The surface we're looking at belongs to an N-acetyltransferase domain-containing protein from Paenibacillus. An antibody Fv covers a helix bearing both acidic and basic side chains, along with the neighbouring strands and loops. The structures and binding effects I describe are all inferred by computation, and none has been measured.

Here is the target: MAEVIRLATLTDAPRILELTHRAYESIRELGLDFPAASADLNMVENNINLNRCYILLIDNVIISTVSVAKAESVRKVIDYPYDFPFIWWFATDPSYERKGIGGRLLDEVEAIIRRDLRASAVTLATSTRHPWLIDMYKRRGYELVFESEKGERGSSVILKKNL

And here is the starting Fv: VH: EVQLVESGGGLVQPGGSLRLSCAASGFNINRFPFHWVRQAPGKGLEWVAYIIIDWGVTYYADSVKGRFTISADTSKNTAYLQMNSLRAEDTAVYYCARSDYEIVGEIFYYWGQGTLVTVSS VL: DIQMTQSPSSLSASVGDRVTITCRASQSIGNYLAWYQQKPGKAPKLLIYSASNLQSGVPSRFSGSRSGTDFTLTISSLQPEDFATYYCQQNYDPPWTFGQGTKVEIK

Numbering runs sequentially along each chain. Binder residues carry VH or VL, and all others are the target's.

At the outset, VH Arg31 hydrogen-bonds to the backbone of Ile48, Asn49 and Asn51. VH Trp55 lies against Arg52, Val68, Ala69, Lys70, Pro85 and Leu117, while CDR-H3 and the VL loops meet the stretch from Glu108 to Arg118.

After VH I52L and V104T, the binder is predicted to bind more tightly. VH Ile52 rested on Asp116, whereas the leucine leans on Arg52. VH Val104 packed against Glu108, and the threonine only grazes it and Ile5. VH Glu102 also picks up Val4. I can't divide the credit, but both substitutions enter the parent sequence.

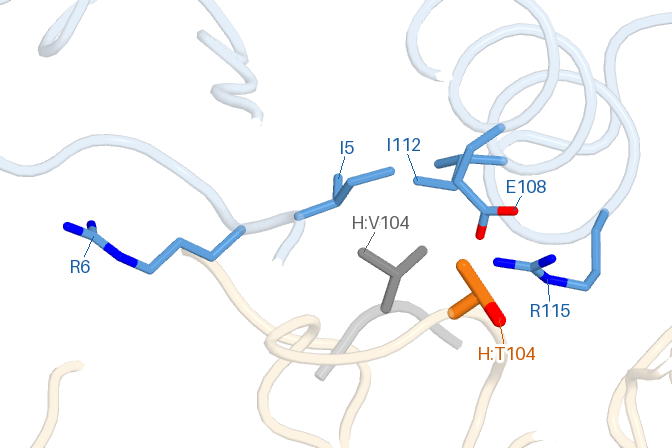
VH V104T near Ile5, Glu108, Ile112 and Arg115, with the old side chain gray, the new one orange and target residues blue. Here and below, any dashes link polar atoms that lie close in one sampled model; the text goes by what most predictions agree on, which may be fewer bonds.

Here's my read on VH D54S: a predicted loss in affinity. Serine keeps the backbone hydrogen bond to Lys70 but gives up the aspartate's salt bridge with Arg52. That suggests the negative charge matters here, and the aspartate stays.

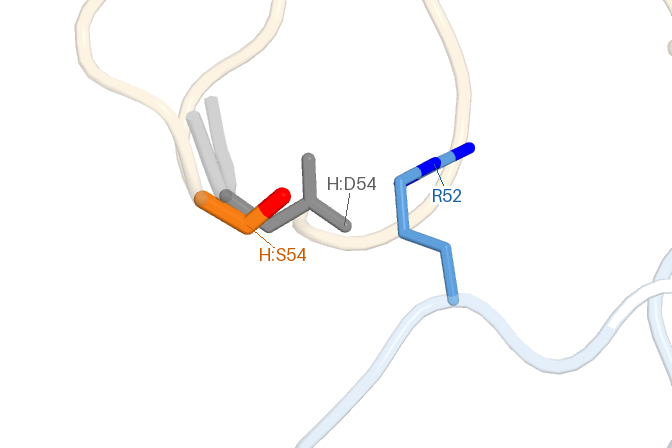
VH D54S beside Arg52.

The variant with VH L52P and Y59I is predicted to be a much weaker binder than the parent sequence. VH Leu52 lay against Arg52, and VH Tyr59 just brushed Arg118. The variant has no reliable pose, so its contacts can't be read. Proline may distort CDR-H2, but that's conjecture.

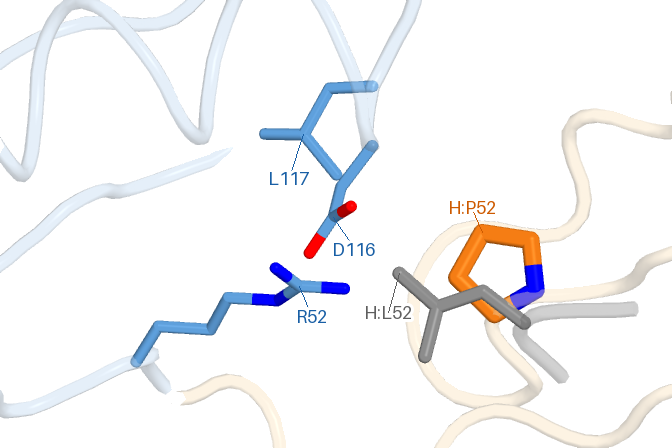
VH L52P with Arg52, Asp116 and Leu117.

Introducing VH R31S and L52H is expected to lower binding sharply. Again, the complex can't be modelled with confidence. Serine is probably too short to reach the backbone that VH Arg31 bonds to, and histidine puts a polar ring where leucine met Arg52. Either could be responsible.

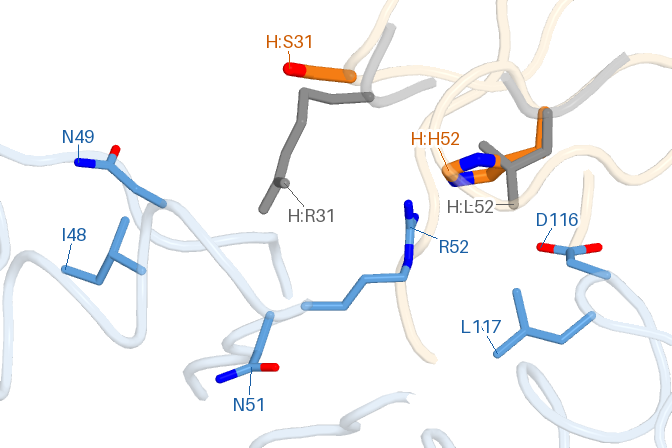
VH R31S and L52H, laid onto the earlier design's pose, with Ile48, Asn49, Asn51, Arg52, Asp116 and Leu117.

Against the parent sequence, VH V57H with VL Y92H is predicted to make a far poorer binder. VH Val57 had a hydrophobic partner in Leu117, and VL Tyr92 lay along Arg114, making a backbone hydrogen bond to it. No dependable pose emerges to show what the histidines do instead.

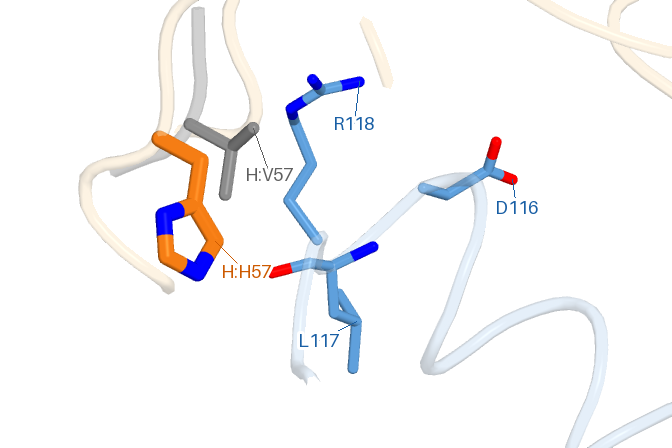
VH V57H with Asp116, Leu117 and Arg118.

After VH P33T and Y50H, the binder is expected to bind much more loosely. VH position 33 merely swaps a glancing contact with Asp116 for one with Arg52. The shorter VH His50, however, loses the tyrosine's hydrogen bond to the Asp116 backbone. VH Leu52 gains packing on Asp116 and Leu117, but VH Arg31 loses its backbone bond to Arg52, and VL loses bonds to Arg114 and Arg118. The disturbance seems to spread across both chains.

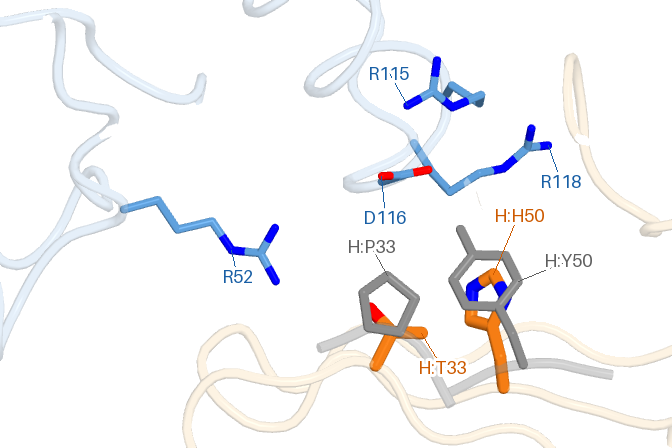
VH Y50H and P33T with Arg52, Arg115, Asp116 and Arg118.

My read on VH W55Y with Y59Q is a large loss in predicted affinity. The pose is too uncertain to interpret. Tyrosine may cover less of the broad patch beneath VH Trp55, although replacing VH Tyr59 near Arg118 could contribute too.

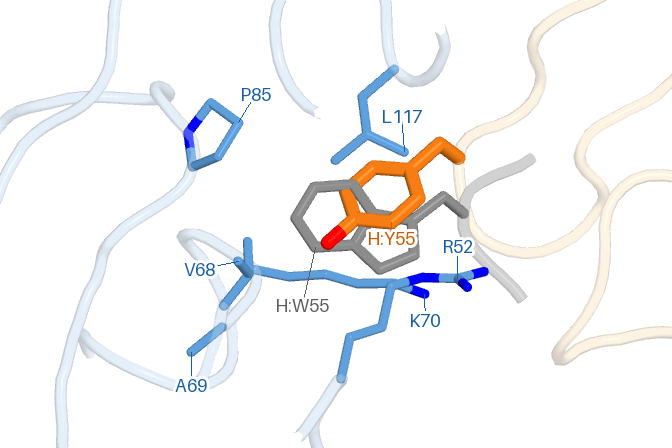
VH W55Y with Arg52, Val68, Ala69, Lys70, Pro85 and Leu117.

The VH G105R variant is predicted to be a stronger binder than the parent sequence. Glycine hardly reached Glu108 or Arg115, while arginine forms a salt bridge with the former and packs along the latter. Those additions apparently outweigh the loss of the VL Asp93 bridge to Arg118 and the closer approach of VH Arg31 to the like-charged Arg52. We carry this substitution forward.

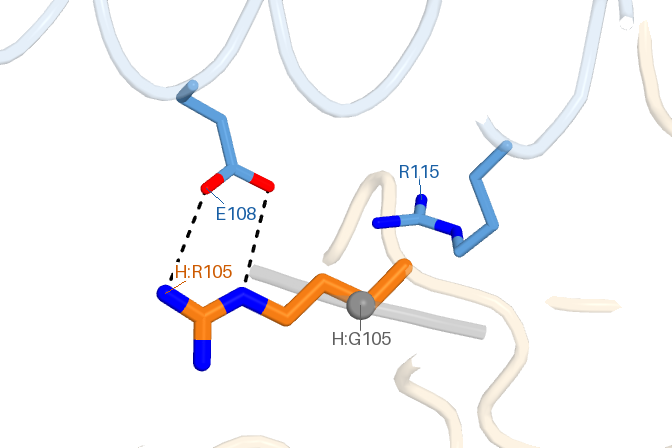
VH G105R with Glu108 and Arg115.

Introducing VH Y50L and D54S is expected to lower binding greatly. Leucine has no hydroxyl to offer the Asp116 backbone and only skims Arg118, where tyrosine packed. Serine again forfeits the Arg52 salt bridge, and VH Leu52 slips off Arg52 as well. D54S alone was a milder setback in an earlier parent, so I suspect that losing VH Tyr50 adds to the cost.

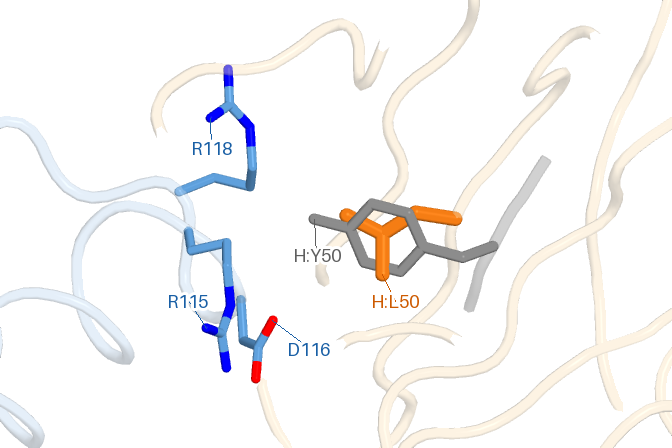
VH Y50L with Arg115, Asp116 and Arg118.

Compared with the parent sequence, VH Y59R is predicted to leave us a poorer binder. The tyrosine now packs against Arg118, and arginine replaces that contact with a nearby positive charge, so repulsion is a reasonable inference. VH Tyr50 also loses touch with Arg118, and VH Glu106 moves away from Asp116.

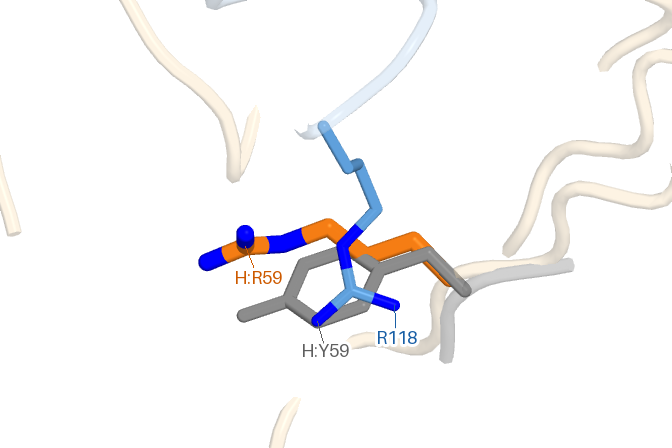
VH Y59R beside Arg118.

After VH N30Y, the binder is predicted to bind much as before. Neither asparagine nor tyrosine makes a lasting contact with the target. VH Arg31 next door gains some packing on Leu7, to no evident benefit, and the parent sequence stands.

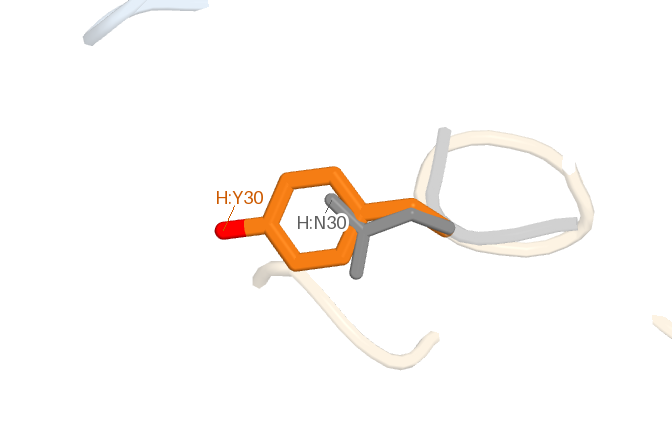
VH N30Y, with no target residue close enough to be drawn.

Here's how I read VH R31K with I103T: a gain in computed affinity. Lysine preserves the arginine's backbone bonds, packs against Leu7, and no longer holds its charge close to Arg52. Where VH Ile103 only grazed Ile5, threonine settles on Ile5 and Glu108 and makes a backbone hydrogen bond to Arg115. The VL Asp93 bridge to Arg118 returns, though VH Val57 lets go of Arg118 and VH Thr104 of Ile5. Either substitution may drive the gain, and both join the parent sequence.

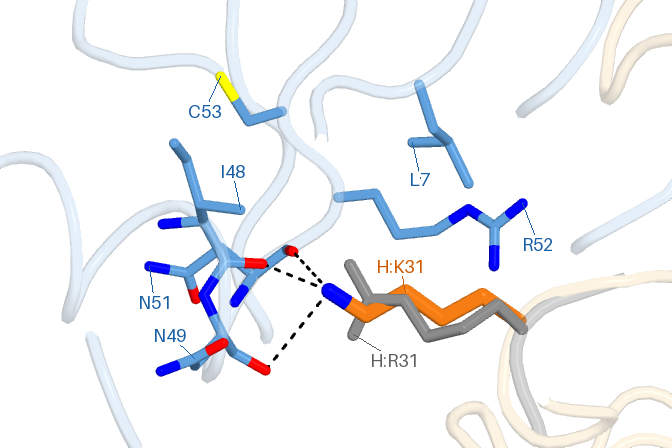
VH R31K with Leu7, Ile48, Asn49, Asn51, Arg52 and Cys53.

The variant carrying VH V57T and VL P94Y is expected to be a weaker binder than the parent sequence. Threonine keeps the valine's contact with Leu117, adds Arg118, and bonds to the Asp116 backbone. Tyrosine trades the proline's packing on Arg118 for contact with Arg115 and Asp116, including a hydrogen bond to the latter. But VH Thr104 loses its hydrogen bond and packing with Glu108, and VH Lys31 leaves Leu7. The local gains seem to be paid for elsewhere.

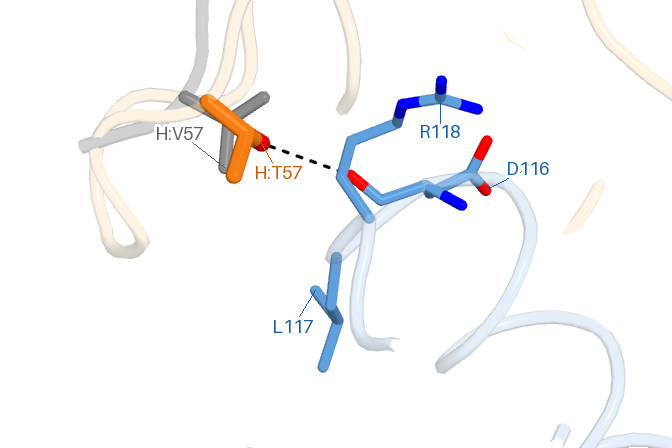
VH V57T with Asp116, Leu117 and Arg118.

Introducing VH V57T with E106P is predicted to cut binding substantially. This time the threonine bonds to the Leu117 backbone, again packing on Leu117 and Arg118. Neither glutamate nor proline at VH position 106 steadily touches the target, so proline might act by reshaping CDR-H3. Despite new contacts from VH Tyr50 and VH Thr104, VH Arg105 ends up near the like-charged Arg115, VH Pro33 leaves Asp116, and VL Tyr92 releases Arg114. We keep the parent sequence.

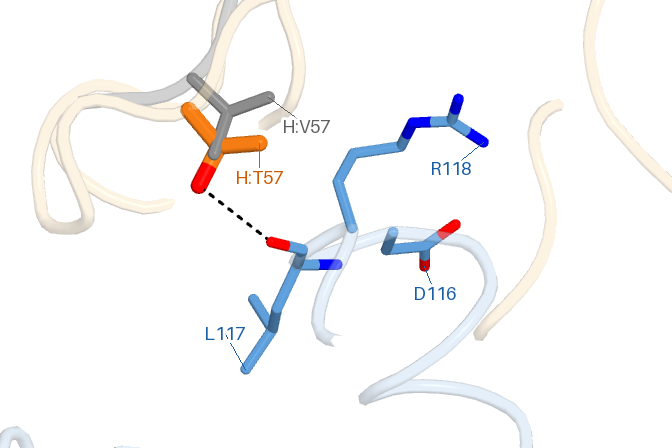
VH V57T alongside Asp116, Leu117 and Arg118.

The best design overall carries VH R31K, I52L, I103T, V104T and G105R. It has a confidently modelled interface and is predicted to bind far better than the starting Fv.

Here is its sequence: VH: EVQLVESGGGLVQPGGSLRLSCAASGFNINKFPFHWVRQAPGKGLEWVAYILIDWGVTYYADSVKGRFTISADTSKNTAYLQMNSLRAEDTAVYYCARSDYETTREIFYYWGQGTLVTVSS VL: DIQMTQSPSSLSASVGDRVTITCRASQSIGNYLAWYQQKPGKAPKLLIYSASNLQSGVPSRFSGSRSGTDFTLTISSLQPEDFATYYCQQNYDPPWTFGQGTKVEIK

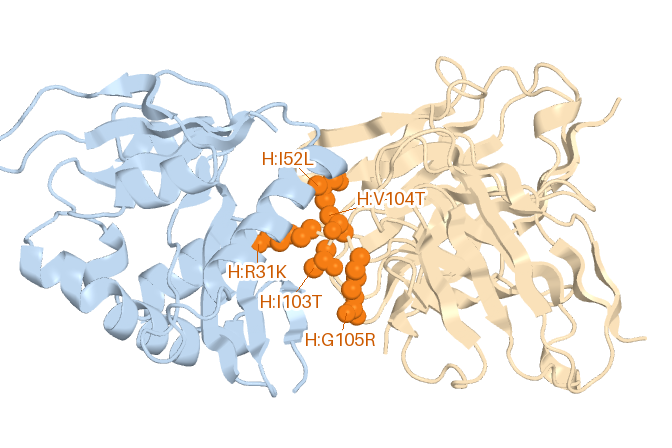
The whole final complex, with the target pale blue, the binder pale orange and side chains that differ from the start as orange spheres.

So what does this target want? The predictions favor a long, basic side chain at VH 31, reaching the backbone around Asn49. In CDR-H2, they favor tyrosine at VH 50 for the Asp116 backbone, an aliphatic residue at VH 52, an acid at VH 54 for Arg52, and tryptophan at VH 55, although the tryptophan was never replaced alone.

Along the helix, they favor small, polar threonines at VH 103 and 104, which in the final model nestle against Glu108 and make backbone bonds to Arg115. Arginine is preferred to glycine at VH 105, though its salt bridge isn't among the final model's main contacts. VL Tyr92, Asp93, Pro94 and Trp96 meet Arg114, Arg115 and Arg118 with packing and a complementary negative charge.

The predictions argue against removing the acid beside Arg52 or placing a positive charge at VH 59. Paired substitutions also give grounds for caution about prolines at VH 52 and 106, and about replacing VH Val57. Finally, avoid judging a substitution by its own new hydrogen bonds, because the rest of the interface may loosen as they form.